The target is holo-[acyl-carrier-protein] synthase from Bacillota.

Target sequence: MVKGIGIDLIEINRVKEVFLRFPQKFVERIFTEAEQDYIFSHKNLYPYLAVRFAAKEAVMKSLGCGWGEIGFKEIEVIRNDSGKPGVRLSGRALQRAKNLKITEVLISLSHSRNYGIAQAVSQ

Starting minibinder sequence: SDDDEDETPADRKQRETLEETNIVFLVKFGQLDDPIEKIKLITKFVKIVARVIQEHEDAGGKVTKRNKKLIREMMKEAESKLKKTLQ

Backbone model:
């Protein structure tokens, strides 16, 4: 049974501008080491960076919480056994999911040249 | 400064939370065009910073000189963005 949904649209170049202002802090504060490894494995990293930021936003919305209530690194975008993107929760994000009887968060990620979009369904 | 040399784990957690908050604010603000939505986000940003300070103090900590400087810079930027949004 679906318990929550979230969608986030993000403009890639505006995320890039913030990244270029704080390159090391951006990645260290927002992304896990595994996420950093994946993002930086791409020659054009910015769509992957932006869409993973959007994914964390979408997941927060699907948990009925927002910025400031849980940490961005507590929502980790992973690759499932199928090779598709998935989500691992930790810390306060995991506790929120447990309190809501959410057992699974599914995501879908997409990007164009200029935009990233992420969708999350908590169930 | 001397305060930067003796950062406790709690002081570091506060600093890292503030840095995350600042980066997230800038990304979210950069996505907005509507002045009303910008104002709402600035308000949320200030409230989150206040909560981060309060949580540290509730745990028995004091805001270090380094973290005071960071907070001051974040509040200056928020004020600048508010003034520009209201023009």
């Amino acid at each position: 049974m679906v318990k929550g949904i979230g969608i986030d649209l993000i403009e890639i170049n505006r995320v890039k501008e913030v990244f270029l202002r704080f390159p090391q802090k951006f990645v260290e504060r927002i992304f896990t080491e595994a996420e950093q490894d994946y993002i930086f494995s791409h020659k054009n990293l910015y769509p992957y960076l932006a869409v993973r930021f959007a994914a964390k936003e979408a997941v927060m919305k699907s948990l009925g919480c927002g910025w400031g209530e849980i940490g961005f690194k507590e929502i980790e975008v992973i690759r499932n056994d199928s090779g598709k993107p998935g989500v691992r929760l930790s810390g306060r994000a995991l506790q929120r999911a447990k309190n809501l009887k959410i057992t699974e968060v599914l995501i879908s990620l997409s990007h164009s040249r200029n935009y990233g979009i992420a969708q999350a369904v908590s169930q | 400064s001397d305060d930067d040399e003796d950062e406790t784990p709690a002081d570091r957690k506060q600093r890292e939370t503030l840095e995350e908050t600042n980066i997230v604010f800038l990304v979210k603000f950069g996505q907005l065009d509507d002045p009303i939505e910008k104002i709402k986000l600035i308000t949320k940003f200030v409230k989150i910073v206040a909560r981060v300070i309060q949580e540290h103090e509730d745990a028995g900590g004091k805001v270090t000189k380094r973290n005071k400087k960071l907070i001051r810079e974040m509040m200056k930027e928020a004020e600048s963005k508010l003034k520009k949004t209201l023009q």

Every structure and every effect on binding here is a computational prediction rather than a measurement.

Problem: Does F25Y, in helix 1, make the binder bind the target better?

Solution: No, predicted binding stays about the same. The binder's Phe25 rests against the target's Trp67, and tyrosine does likewise, with no new contact from its hydroxyl. The starting design remains the incumbent, the best so far.

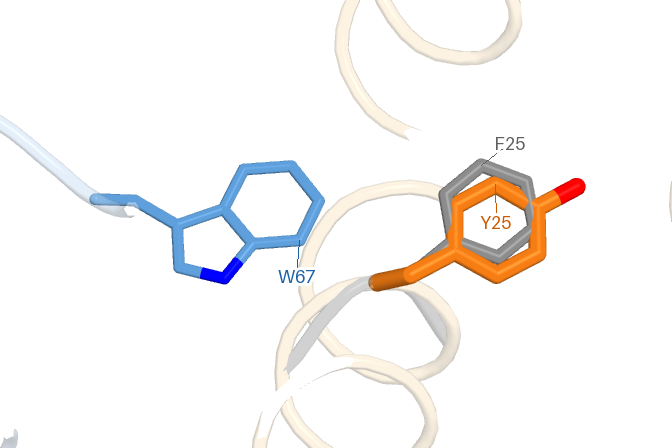
F25Y beside the target's Trp67, with the old side chain in gray, the new one in orange and the target in blue. In every panel, a dashed line is a polar contact in that particular model; some don't hold up in repeat predictions, and the text doesn't count them.

Problem: Is the V24G variant a stronger binder than the incumbent?

Solution: No, it is predicted to be far weaker. Val24, in binder helix 1, nestles among the target's Phe53, Trp67 and Phe72, and with glycine there the binder cannot be placed reliably. Losing the side chain probably leaves a hole in this aromatic cluster and may also loosen the helix.

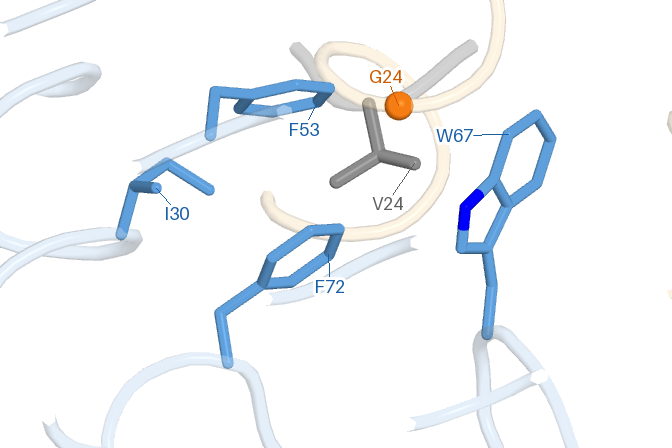
V24G with the target's Ile30, Phe53, Trp67 and Phe72.

Problem: What is V27P, a turn further along, likely to do to binding?

Solution: Likely diminish it. The binder's Val27 lies against the target's Val18, Phe26 and Phe53, while the proline variant yields no trustworthy bound structure. Proline lacks the backbone NH that a helix uses for hydrogen bonding, so it may distort this stretch.

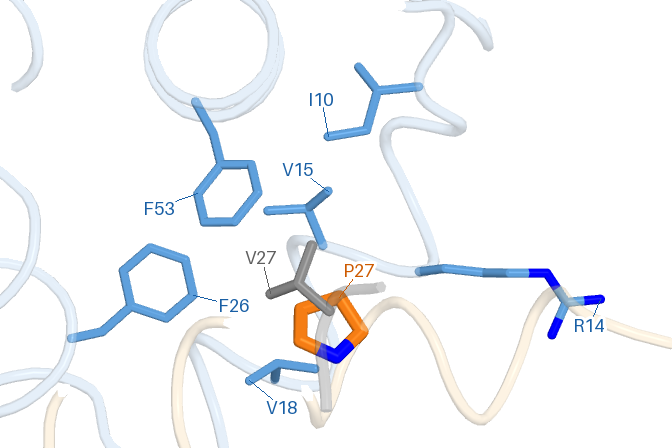
V27P overlaid on the earlier design's pose, with target residues including Val18, Phe26 and Phe53.

Problem: Does the E79K variant, altered in helix 3, bind more tightly than the incumbent?

Solution: Yes, it is predicted to bind far more tightly, and it becomes the incumbent. Neither glutamate nor lysine here touches the target consistently, so the contacts do not explain the gain. The charge reversal might act through the binder's fold or overall charge.

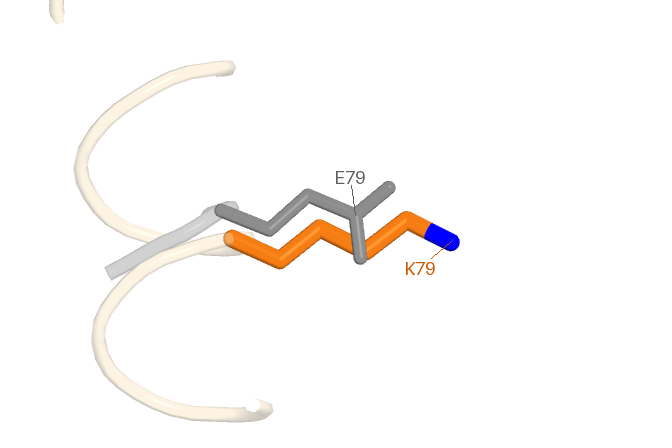
E79K, with no target residue close enough to draw.

Problem: Do F25Y and K47Q together make the binder bind better?

Solution: Yes, predicted binding goes up, and both mutations are carried forward. The binder's ring at position 25 still meets the target's Trp67, while position 47, in helix 2, has no lasting target contact before or after. F25Y alone changes little in the starting design, but K47Q is not tested alone, so the credit stays with the pair.

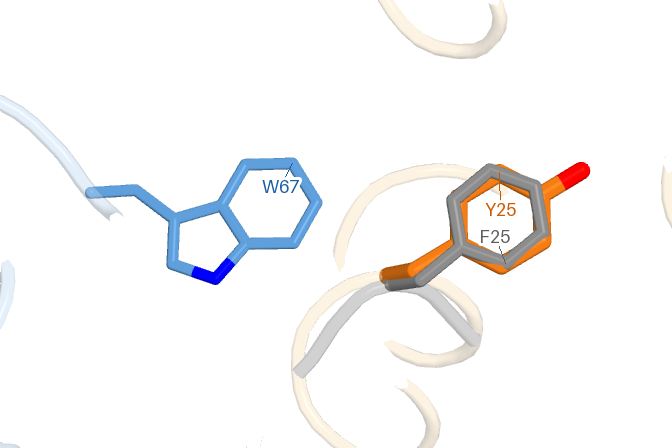
F25Y next to the target's Trp67.

Problem: Is the variant with T21E and N22D, both in helix 1, a stronger binder than the incumbent?

Solution: No, it is computed to be far weaker. Binder position 21 trades packing against the target's Trp67 for a hydrogen bond to it. Position 22 loses a faint touch on the target's Phe22, which the binder's Ile23 now reaches. Adding acids beside aromatic surfaces may carry a cost in shedding water, though neither mutation can be blamed individually.

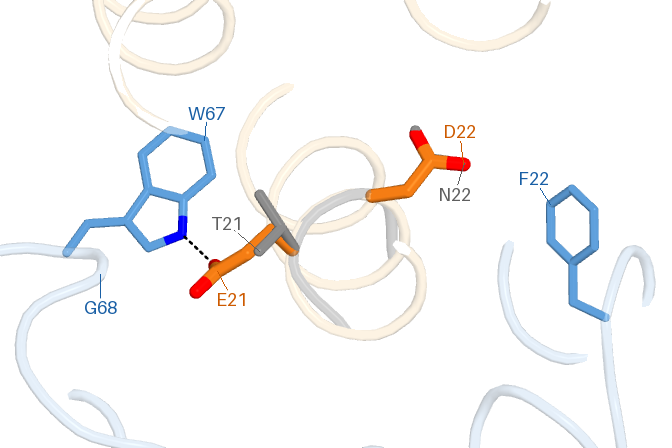
T21E and N22D with the target's Phe22, Trp67 and Gly68.

Problem: What is V24L likely to do to binding?

Solution: Likely diminish it greatly. Leucine meets the same target aromatics as valine, but the surrounding contacts shift. Although the binder gains contacts with the target's Gly71, Val15 and Arg14, its Val27 leaves target Phe26, its Phe45 leaves target Trp67, and its Lys28 loses a salt bridge to target Glu57. Given the glycine result, this site seems sized for valine.

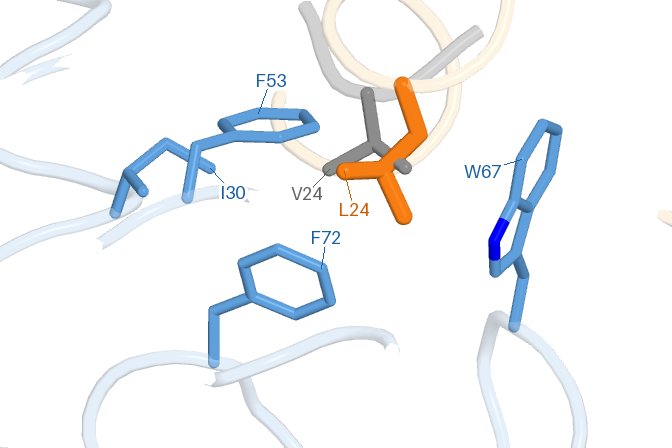
V24L among the target's Ile30, Phe53, Trp67 and Phe72.

Problem: Does the L26V variant, altered in helix 1, bind more tightly than the incumbent?

Solution: No, modelled binding is weaker. Valine keeps leucine's partners, the target's Val18 and Phe22, while the binder's Ile23 swaps contact with target Lys25 for Phe22. The shorter, beta-branched side chain may cover this patch less fully or suit the helix less well.

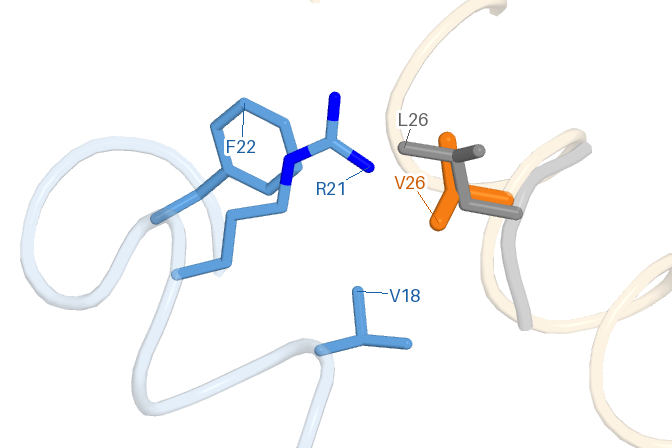
L26V with the target's Val18, Arg21 and Phe22.

Problem: Do E20Q and L26M, both in helix 1, make the binder bind better?

Solution: No, predicted binding is far worse. The binder's Glu20 hydrogen-bonds to the backbone of target Phe72, whereas glutamine bonds to the backbone of target Arg29 and leans on both residues. Met26 keeps leucine's contacts, but the binder's Glu77 loses its salt bridge to target Arg21. Either lost interaction could matter, and the trial cannot separate the mutations.

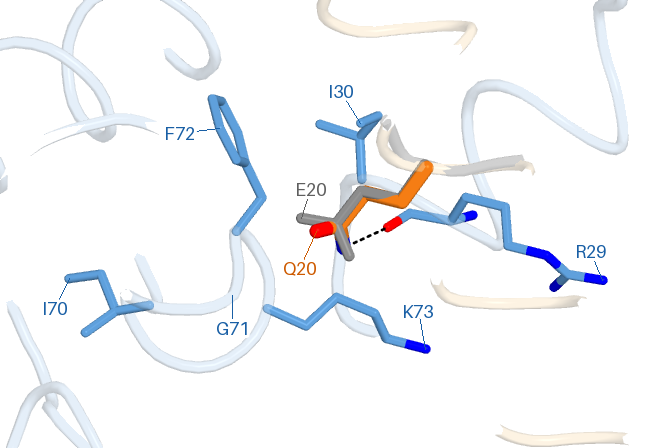
E20Q with target residues including Arg29 and Phe72.

Problem: Is the E16Y variant a stronger binder than the incumbent?

Solution: No, it is predicted to be equivalent, so the incumbent stays. Glutamate and tyrosine at this helix 1 position both lie along the target's Arg29, suggesting that the negative charge is dispensable here.

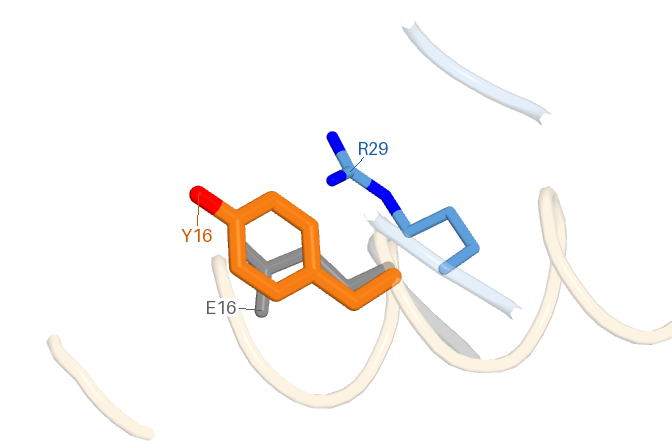
E16Y beside the target's Arg29.

Problem: What is E55W, in helix 2, likely to do to binding?

Solution: Likely nothing, and it is not kept. The binder's Glu55 has no stable target contact, and tryptophan only grazes the target's Gly68 and Arg92, probably burying too little surface to help.

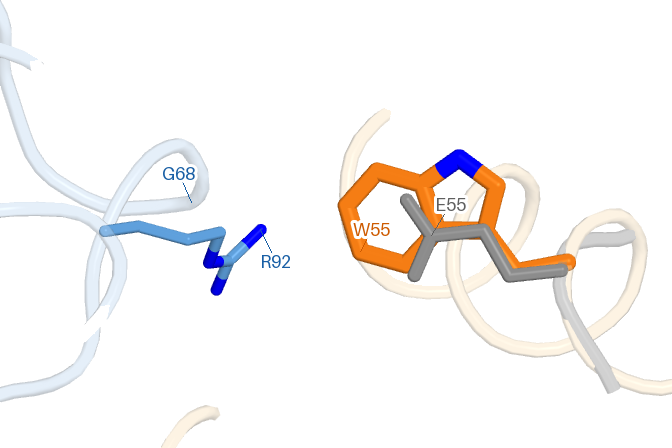
E55W with the target's Gly68 and Arg92.

Problem: Does the variant with E57L, in binder helix 2, bind more tightly than the incumbent?

Solution: Yes, it is predicted to, and it takes over as the incumbent. Neither side chain engages the target steadily, so the contacts offer no explanation. Leucine favors helices and may help the binder hold its shape.

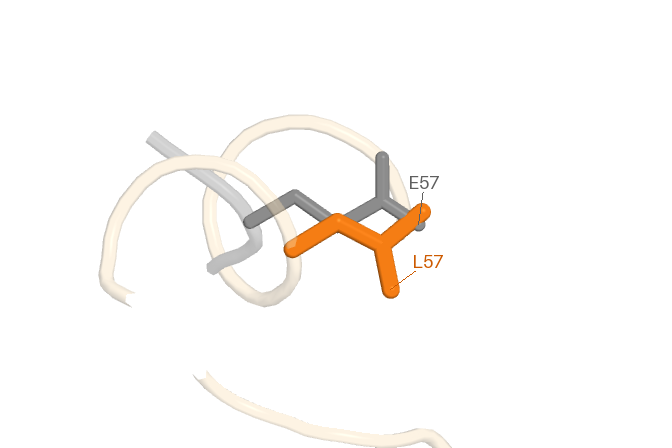
E57L in the binder, with no target residue near enough to show.

Problem: Does E20K make the binder bind better?

Solution: No, computed binding is far worse. Lysine rests against the target's Arg29, but the hydrogen bond to the target's Phe72 backbone disappears. Glutamate can accept a bond from a backbone NH and lysine's side chain cannot. The earlier variant containing E20Q also loses this bond, which suggests it is an anchor.

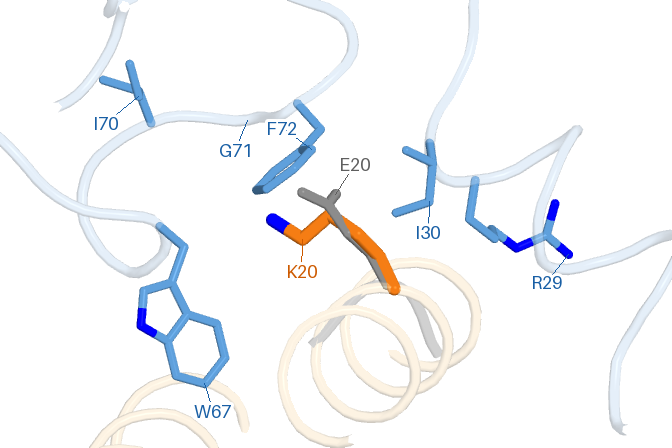
E20K with target residues including Arg29, Gly71 and Phe72.

Problem: Is the T43I variant, altered in helix 2, a stronger binder than the incumbent?

Solution: Yes, it is predicted to be stronger, and the mutation is kept. Position 43 has no persistent target contact either way, and the binder's Thr21 even loses its contact with target Trp67. The contacts leave the gain unexplained, though isoleucine may suit the helix better than threonine.

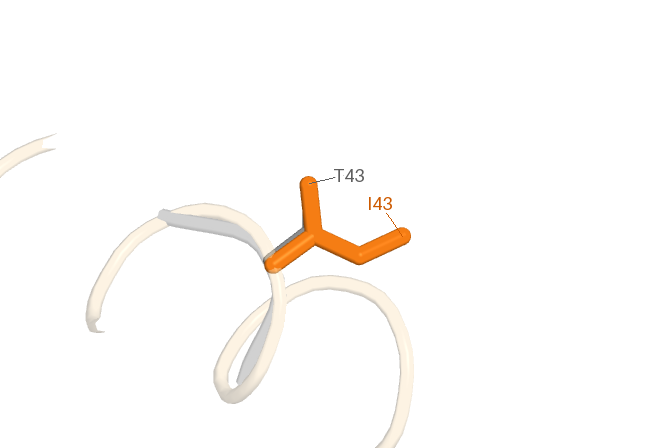
T43I, with no target residue within drawing range.

Problem: What is I48Q, also in helix 2, likely to do to binding?

Solution: Likely nothing, so the incumbent stands. The binder's Ile48 covers the target's Trp67 and Gly68, while glutamine touches Trp67 and hydrogen-bonds to its backbone. The binder's Thr21 regains contact with Trp67, but its Arg51 loses a hydrogen bond to the Gly68 backbone. The gains and losses appear to cancel.

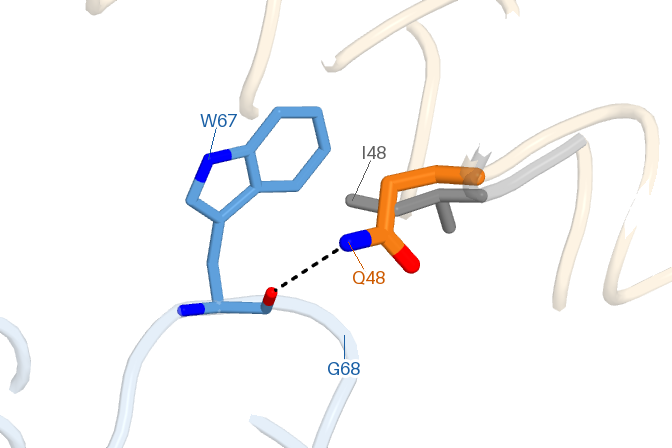
I48Q with the target's Trp67 and Gly68.

Problem: Does the Q31E variant, altered in helix 1, bind more tightly than the incumbent?

Solution: No, binding is predicted to be weaker. Like the binder's Gln31, glutamate touches the target's Ile10 and hydrogen-bonds to its Glu11 backbone, but it brings a negative charge close to the Glu11 side chain. That repulsion plausibly outweighs a new contact with target Arg14 and the return of binder Thr21 to target Trp67.

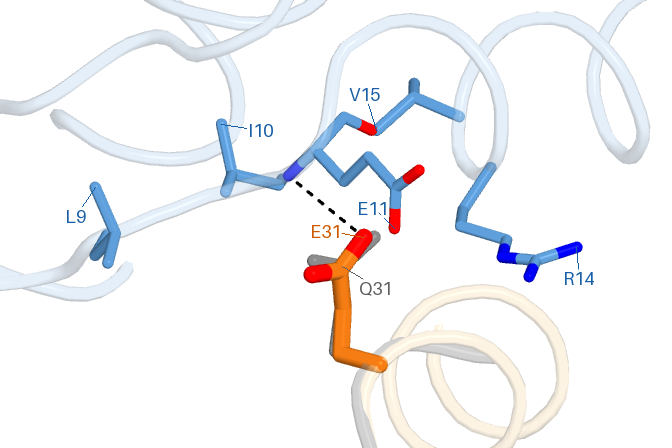
Q31E with target residues including Ile10, Glu11 and Arg14.

The best design overall carries F25Y, T43I, K47Q, E57L and E79K. It is predicted to bind far better than the starting design, with a confidently modelled interface.

Final sequence: SDDDEDETPADRKQRETLEETNIVYLVKFGQLDDPIEKIKLIIKFVQIVARVIQEHLDAGGKVTKRNKKLIREMMKEAKSKLKKTLQ

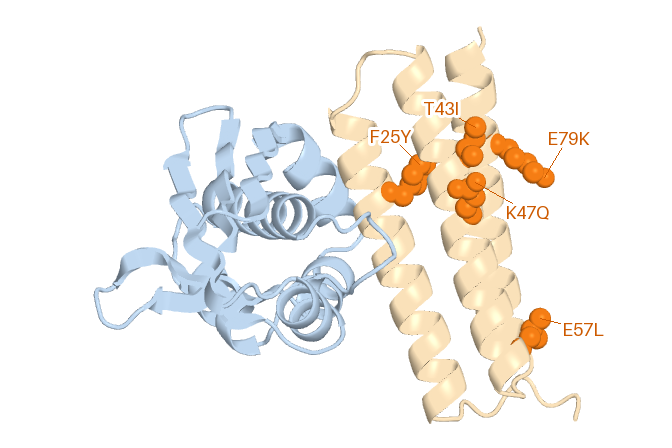
The whole final complex, with the target in pale blue, the binder in pale orange and side chains that differ from the start as orange spheres.

Against this target, the predictions favor a helix with a closely fitted hydrophobic face. The binder's Ile23, Val24, Leu26 and Val27 cover the patch around the target's Val18, Phe22, Phe26, Phe53 and Phe72, with valine preferred at 24 and leucine at 26. The target's Trp67 is surrounded by an aromatic ring at binder position 25 along with Lys28, Leu41, Lys44, Phe45 and Ile48, where glutamine is also tolerated.

Around that core, the predictions favor glutamate at binder position 20 and neutral glutamine at 31, each bonded to target backbone. The modelled salt bridges join binder Glu19 to target Lys25 and Arg29, binder Lys28 to target Glu57, and binder Glu77 to target Arg21.

The predictions argue against glycine or leucine at binder position 24, proline at 27, valine at 26, lysine at 20, glutamate at 31 and paired acids at 21 and 22. Every predicted gain involves a position with no steady target contact, which favors preserving this binding face while exploring the helices that support it.